User: The target is a probable nicotinate-nucleotide adenylyltransferase from the Bacteroidota/Chlorobiota group.

Target sequence: MKTNIGLFGGAFDPIHLGHVAVVDSLLHHPELDEVWVVPTFHPSHRDKATIPFDDRVRLCETVFRDAPKVKVQALEKYLPPPSYTLKTLEFLQNEHPDYDFILCMGEDSARSLHQWFGYEQIIEKHRIFVAQRSESHKSDYDSDVRFHIEVIDHPMIDISSTESRERIVMHKALDEFLPEPVLTYLKEHPTLFH

Starting nanobody, numbered sequentially along the chain: QVQLQESGGGLVQAGGSLRLSCAASGTDFSINTMGWYRQAPGKEREFVATINSSGGTAYADSVKGRFTISRDNAKNTVYLQMNSLKPEDTAVYYCAVYDIRKVRYSYWGQGTQVTVSS

The two are predicted to dock like this:
């Protein structure tokens, strides 16, 4: 019987409570044995990432220190650029032939999934879990994507509203978005704050 | 202030069953992830089972298929149904509340003893 790994990729710049909530949802899914958190080495948003890769990895490791079923994987640093999810999946499947890797993502990533390099190969070879709110509209996904994803319940974490993001309440918004280990890390490393 | 009180422990023969309860107060139980841990003498505390606010569950491999976690939000209570008990299940069982901001279980009960005789 194969071990089922939920593979959760992202920039994590930095990891926030929304990401933690997705991981919690995945850890409570009956088909997943472990969740692997995979920070992206080259985020696709053209250097909107202000935190260096190694610090983003350390932040994820700190956040999940007490979660033995969560593994943080810095492997994309060692793969040829660009950082395509298909290449990460191929590498992992070759390294772990006894594992099944299930690609896990939030709603935002799912909206662009059909544009990913190797999309057709990904959907053919891997199950895809999308954490979304129960009231979300499937019309935001490409019509082909809707047939290839499995929706999972997103635990309700009250992430600060859009209005919060539009205001200058920066420290309050950070406290409402970020886990305590991340806030501590950023205070100890003030040069990363941008 | 969060308070947790476990009950339902006791002595039982191998192959028997027990149902543990954990009553919670001082927290919004309906939104919290709840867990059960256990600690045998001379050993580290180990994970047993967890249930999130949506009713999703996860179990340690050693108890899968034998133990069932459940919750009753109206009573602010989480349960652990333990079937097919083995002497290896002998431990103090602790209820805990997950603190998502700290990303760990932060509030613990005092525990209830479960003893499984051979």
């Amino acid at each position: 019987m194969k071990t089922n790994i939920g593979l959760f990729g992202g920039a994590f710049d930095p990891i926030h409570l929304g990401h933690v909530a997705v991981v919690d949802s995945l850890l409570h899914h009956p088909e997943l044995d472990e969740v692997w958190v995979v920070p992206t080495f080259h985020p696709s948003h053209r250097d909107k990432a202000t935190i260096p890769f190694d610090d983003r990895v350390r932040l994820c490791e700190t956040v999940f220190r007490d979660a033995p079923k969560v593994k943080v994987q810095a492997l994309e640093k060692y793969l040829p650029p660009p950082s395509y999810t298909l290449k990460t999946l191929e590498f992992l499947q070759n390294e772990h032939p006894d594992y099944d890797f299930i690609l896990c993502m939030g709603e935002d990533s799912a909206r662009s999934l059909h544009q990913w390099f190797g999309y057709e190969q990904i959907i053919e070879k891997h199950r895809i879990f999308v954490a979304q709110r129960s009231e979300s509209h499937k019309s935001d996904y490409d019509s082909d994507v809707r047939f290839h994803i499995e929706v999972i319940d997103h635990p309700m974490i009250d992430i600060s509203s859009t209005e919060s993001r539009e205001r200058i309440v920066m420290h309050k918004a950070l406290d409402e978005f970020l886990p305590e280990p991340v806030l501590t890390y950023l205070k100890e490393h003030p040069t990363l704050f941008h | 202030q969060v308070q947790l009180q476990e009950s339902g422990g006791g002595l039982v023969q191998a192959g028997g069953s027990l149902r543990l309860s954990c009553a919670a107060s001082g927290t919004d139980f309906s939104i919290n992830t709840m867990g059960w841990y256990r600690q045998a003498p001379g050993k580290e505390r180990e994970f047993v089972a967890t249930i999130n606010s949506s009713g999703g569950t996860a179990y340690a491999d050693s108890v899968k298929g034998r133990f069932t976690i459940s919750r009753d939000n109206a009573k602010n209570t989480v349960y652990l149904q333990m079937n097919s008990l083995k002497p290896e299940d002998t431990a103090v069982y602790y209820c805990a509340v997950y603190d998502i901001r700290k990303v760990r279980y932060s509030y613990w009960g005092q525990g209830t003893q479960v003893t499984v005789s051979s």

All structures and effects on binding here come from computational predictions rather than measurements.

What does A58G do as the first step?

Model: A58G is predicted to be harmless, with no real gain. This CDR2 position only grazes target Leu27 and His28, with or without its methyl group. Binder Tyr59 and Asp61 pick up a hydrogen bond and a salt bridge, respectively, to target Lys69, but the starting design remains the parent, the best so far.

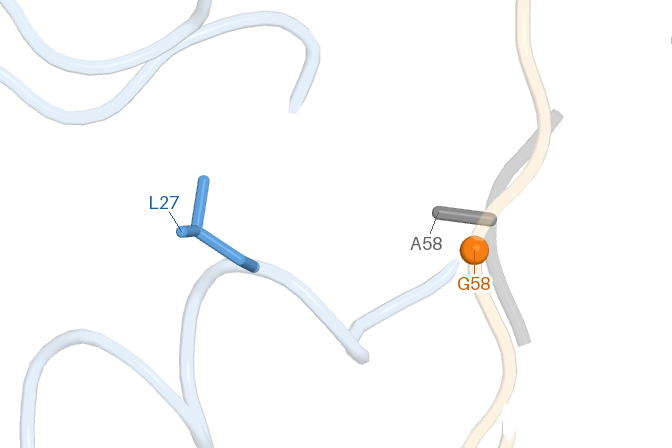
A58G beside target Leu27, with the old side chain in gray, the new in orange and the target in blue. Each close-up shows one of several predicted models, with close polar atoms joined by dashes; a bond that most other predictions lack is treated as absent in the text.

User: What about K102Y?

Model: K102Y is predicted to weaken binding greatly and is dropped. Lys102 in CDR3 rests against target Glu180, whereas the tyrosine variant cannot be placed reliably. A flexible, positive side chain probably suits this acidic neighbor better than a neutral ring.

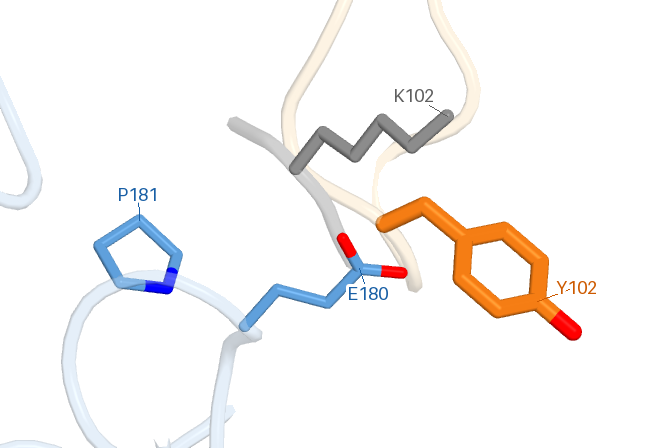
K102Y laid onto the parent's pose, with target Glu180 and Pro181.

User: How do T50H, I51S and R101H fare together?

Model: They are predicted to be very harmful, so the parent stays. In CDR2, Thr50 hydrogen-bonds to and packs against target His28, which Ile51 only brushes. In CDR3, Arg101 hydrogen-bonds to the backbones of target Asp175 and Glu180. The variant has no dependable pose, and no single replacement can be blamed.

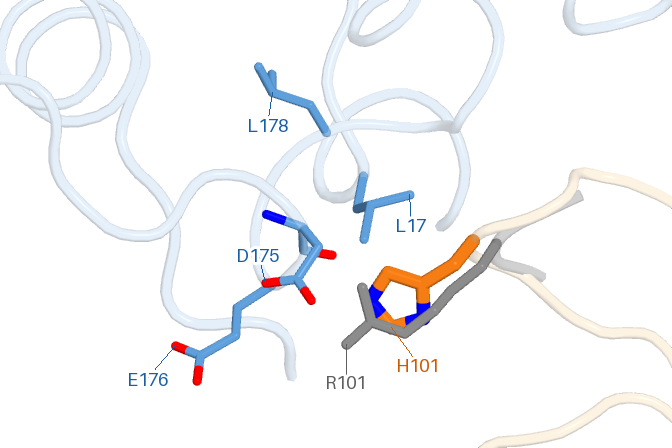
R101H with target Leu17, Asp175, Glu176 and Leu178.

User: And T50L, Y98F and I100V?

Model: This step is predicted to diminish binding sharply and is discarded. Leucine cannot make Thr50's hydrogen bond to target His28. In CDR3, valine shortens Ile100, which lies against target Val20, Ala21 and Ile157, while Tyr98, just touching Val20, loses its hydroxyl. Any of these could contribute to the variant's uncertain placement.

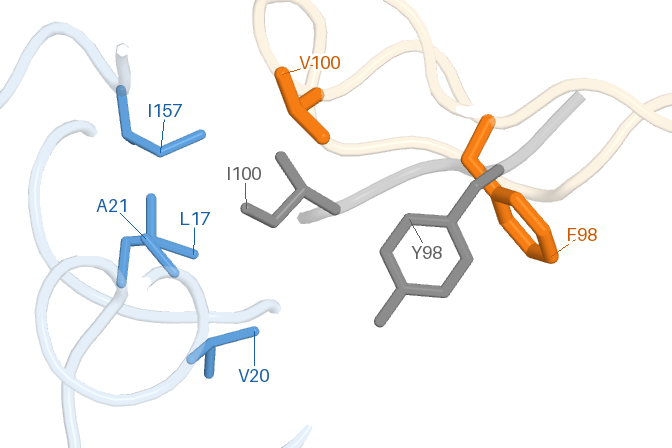
I100V and Y98F laid onto the parent's pose, with target Leu17, Val20, Ala21 and Ile157.

User: What happens with T50Y, I100F and R101S?

Model: They are predicted to weaken binding severely and are not kept. No trustworthy pose emerges. The new rings may crowd target His28 and the Val20 patch, and serine may fall short of the target's Asp175 backbone, but these effects cannot be separated.

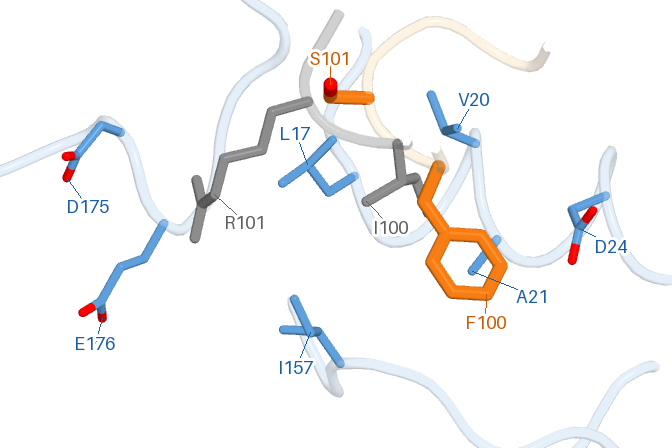
I100F and R101S with target residues including Val20, Ala21, Ile157 and Asp175.

User: What does T33S do?

Model: T33S is predicted to boost binding, and this design becomes the parent. Thr33 in CDR1 only skims target Asp24 and His28, whereas serine hydrogen-bonds to Asp24. Shedding the methyl group plausibly lets the hydroxyl turn toward the carboxylate.

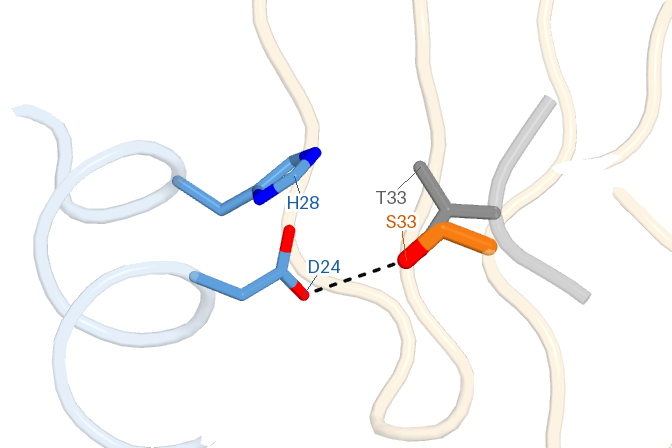
T33S with target Asp24 and His28.

User: How about G56V, Y98D and R101L?

Model: The combination is predicted to be very harmful and is dropped. In the parent, Gly56 in CDR2 grazes target His28, and Tyr98 now leans on target Asp24. The variant's placement is unresolved. Its Asp98 might repel Asp24, valine adds bulk, and leucine's side chain cannot replace Arg101's hydrogen bond to target Asp175.

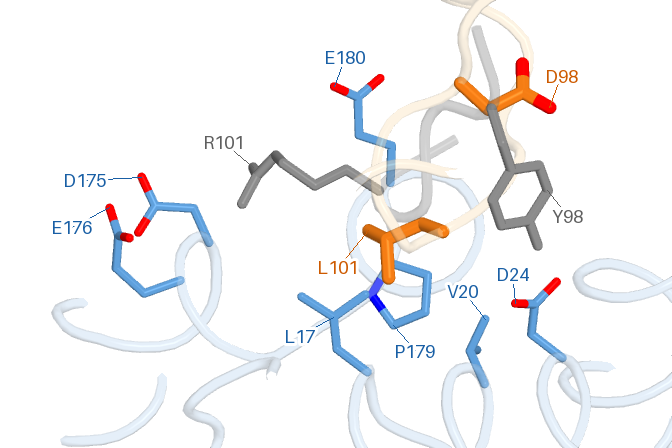
R101L and Y98D laid onto the parent's pose, with target residues including Asp24, Asp175 and Glu180.

User: And S33T with R101T?

Model: The pair is predicted to diminish binding greatly, so the parent stands. Restoring Thr33 removes the serine that bonds to target Asp24. Yet the starting design docks with Thr33, and this variant, differing from it only by R101T, has no reliable pose. Threonine's branching may disturb the backbone hydrogen bond to target Glu180.

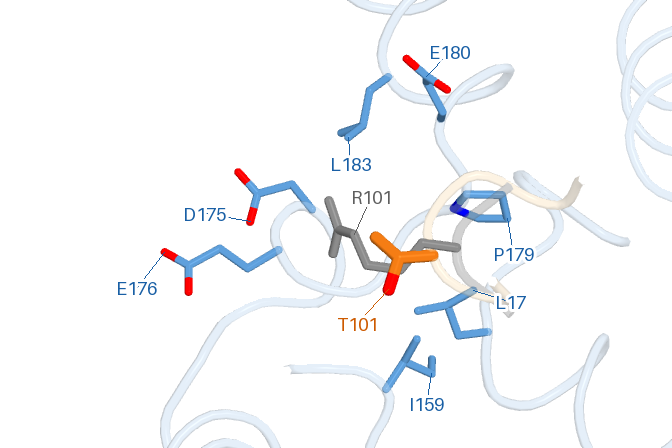
R101T with target residues including Leu17, Asp175, Glu176 and Glu180.

User: What comes of R104Y?

Model: R104Y is predicted to leave binding about the same and is not carried forward. Arg104 in CDR3 hardly reaches target Asp66. Tyrosine hydrogen-bonds to target Asp24, packs against Asp24, Leu27 and Ala67, and pairs backbones with Val63. The pose shifts, adding contacts around target Asp66 to Lys69, but binder Ile100 leaves target Val20 and Ala21, and binder Val103 also loses Val20. Gains and losses seem to cancel.

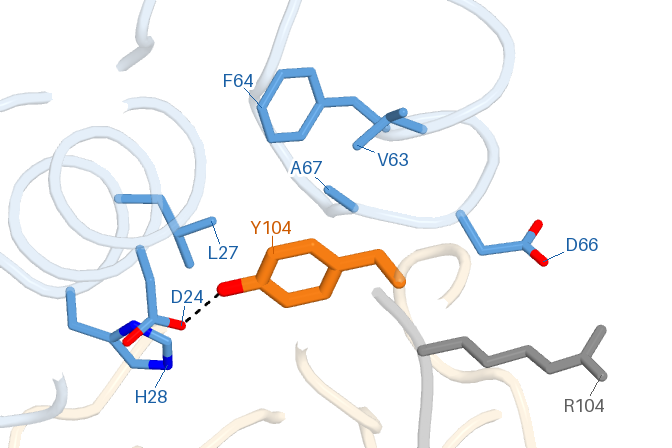
R104Y with target residues including Asp24, Leu27, Val63, Asp66 and Ala67.

User: What about I51V and N52L?

Model: They are predicted to weaken binding greatly and are discarded. In CDR2, Asn52 sits against target His28, which Ile51 scarcely meets. The variant cannot be docked convincingly. Leucine may suit the histidine less well than a polar amide does, though neither replacement is isolated.

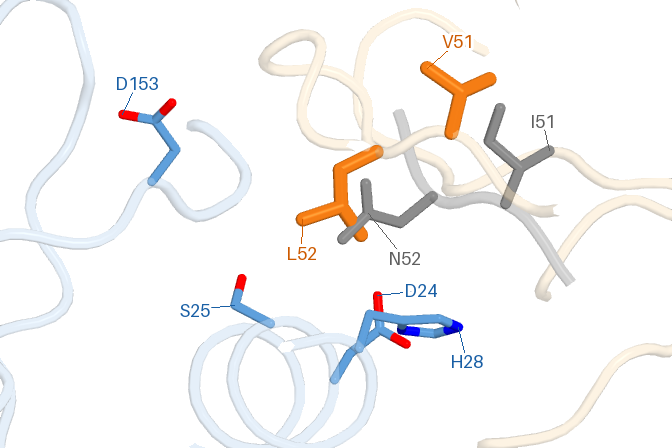
N52L and I51V with target Asp24, Ser25, His28 and Asp153.

User: How do S33F, Y98R and I100V fare?

Model: This step is predicted to be very harmful, leaving the parent unchanged. Binder Ser33 and Tyr98 both meet target Asp24. Phenylalanine cannot keep the serine's hydrogen bond, and valine trims the side chain on target Val20. Although arginine could attract Asp24, the variant finds no credible pose.

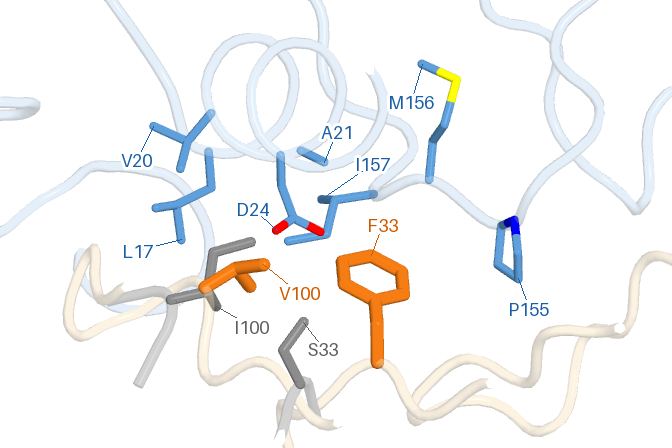
I100V and S33F with target residues including Val20, Ala21, Asp24 and Ile157.

User: And S53Y with S54D?

Model: These replacements are predicted to be harmless but bring no clear benefit, so they are not kept. Both CDR2 serines lightly touch the target stretch from Asp153 to Met156. Tyrosine settles against His154 and Pro155, while aspartate only brushes Asp153, suggesting a tolerant edge of the interface.

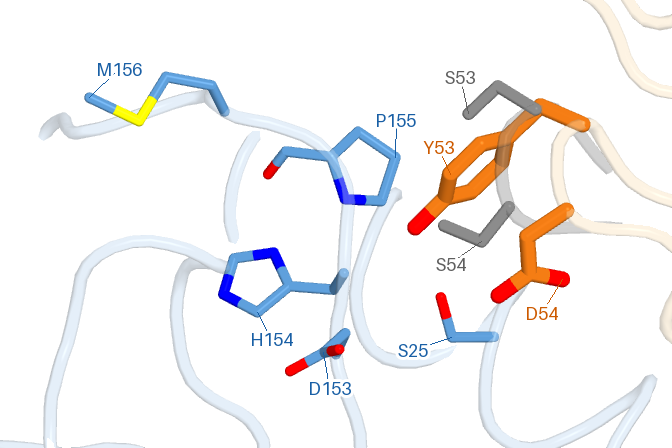
S53Y and S54D with target Ser25 and Asp153 through Met156.

User: What does T50Q do?

Model: T50Q is predicted to diminish binding sharply and is dropped. The parent's Thr50 hydrogen-bonds to target His28, but with glutamine the pose becomes uncertain. Glutamine can also form hydrogen bonds, so its extra length may be the difficulty.

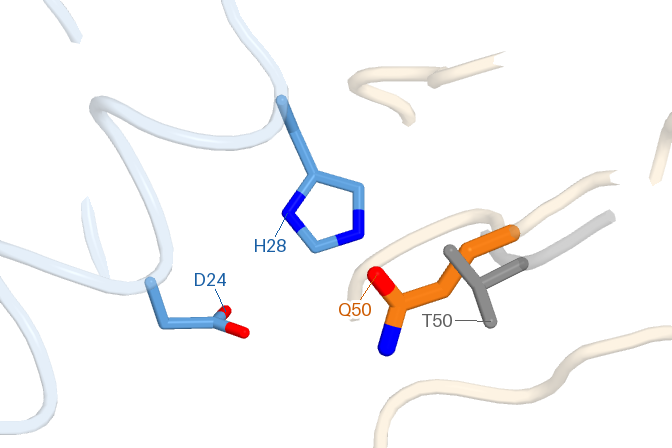
T50Q with target Asp24 and His28.

User: And T50N?

Model: T50N is also predicted to be very harmful, so Thr50 stays. The shorter amide gives no dependable pose either. Together with the histidine, leucine and tyrosine variants, which carry other changes, this suggests that target His28 favors a small, precisely placed hydroxyl here.

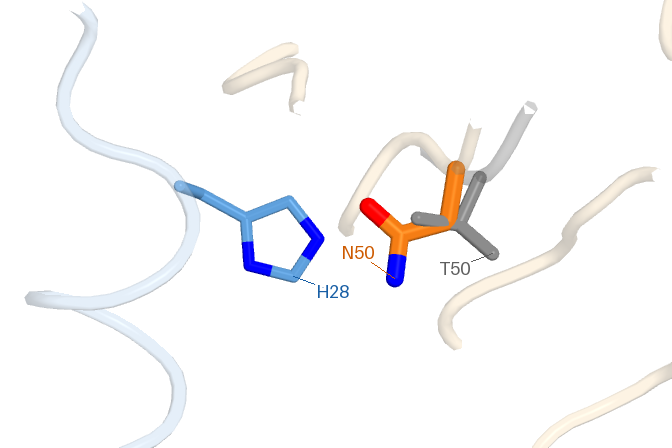
T50N with target His28.

User: What happens with D28S, S30R and D99N?

Model: They are predicted to strengthen binding, and all three enter the parent. Binder positions 28 and 30 in CDR1 and 99 in CDR3 make no persistent target contact before or after, so their contacts do not explain the gain. Removing two negative charges and adding a positive one might suit this acidic site, or alter the loops' shape.

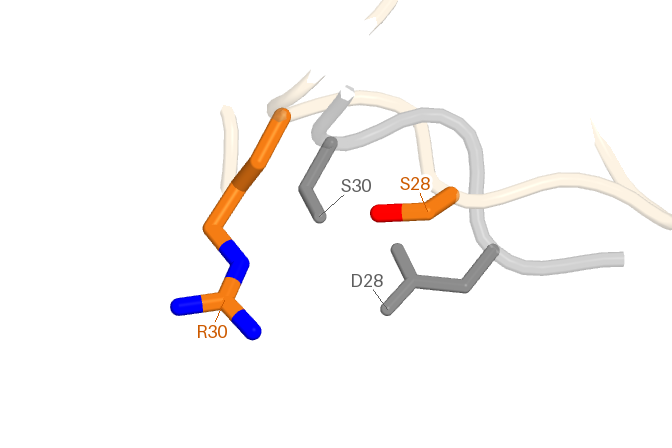
S30R and D28S, with no target residue close enough to draw.

User: How about T57Y with R101N?

Model: The pair is predicted to be helpful and is carried forward. Tyr57 in CDR2 keeps threonine's backbone hydrogen bond with target His28 and adds packing against Pro30, a good partner for an aromatic ring. Binder Asn101 gives up arginine's contacts with target Leu17, Asp175 and Glu176 but retains the backbone bond with Glu180. Elsewhere, binder Asn32 now rests on target Pro155, and binder Thr50 regains packing against His28. Neither replacement can take sole credit.

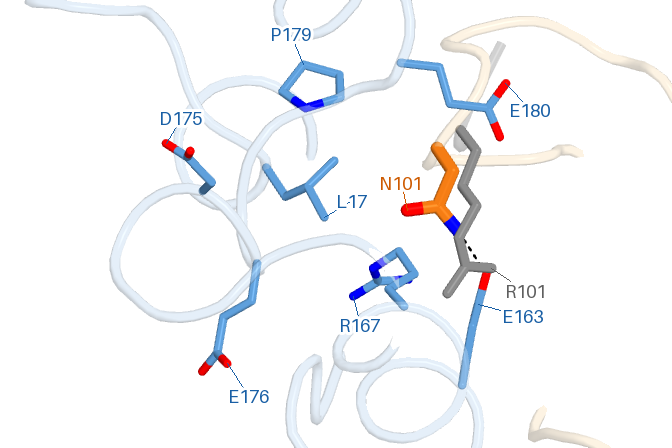
R101N with target residues including Leu17, Asp175, Glu176 and Glu180.

User: Which design is best overall?

Model: The design with D28S, S30R, T33S, T57Y, D99N and R101N is predicted to bind far better than the start, with a confidently modelled interface.

Its sequence: QVQLQESGGGLVQAGGSLRLSCAASGTSFRINSMGWYRQAPGKEREFVATINSSGGYAYADSVKGRFTISRDNAKNTVYLQMNSLKPEDTAVYYCAVYNINKVRYSYWGQGTQVTVSS

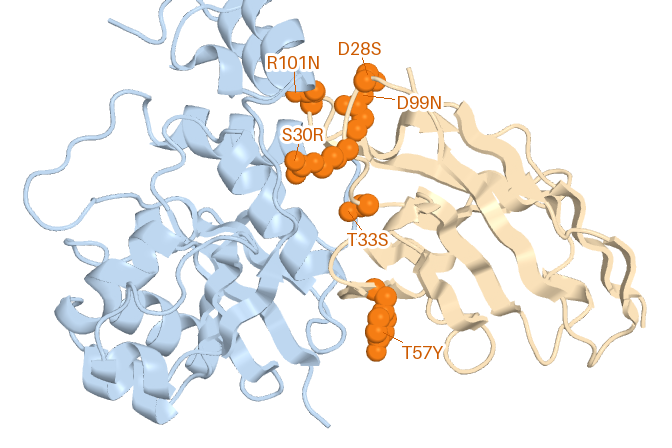
The final complex, with the target in pale blue, the binder in pale orange and side chains that differ from the start as orange spheres.

User: What does this target want from a binder?

Model: The predictions favor small hydroxyl side chains at binder positions 33 and 50, with serine bonding to target Asp24 and threonine to His28. Binder Tyr98 and Asn52 pack against that same pair. Hydrophobic Ile100 and Val103 in CDR3 cover target Val20, Ala21, Val63, Phe64 and Pro179. Target Glu180 takes a salt bridge from binder Lys102 and a backbone hydrogen bond from position 101, where arginine or asparagine fits.

Binder Tyr57 and a more positive charge are also favored, though only as parts of combined replacements. The predictions argue against amides at binder position 50, threonine at 101 and tyrosine at 102, and less certainly against bulky rings at 33, 50 and 100 or charges at 98. Extra contacts bring little expected benefit when they lie at the edge or pull CDR3 off the hydrophobic patch.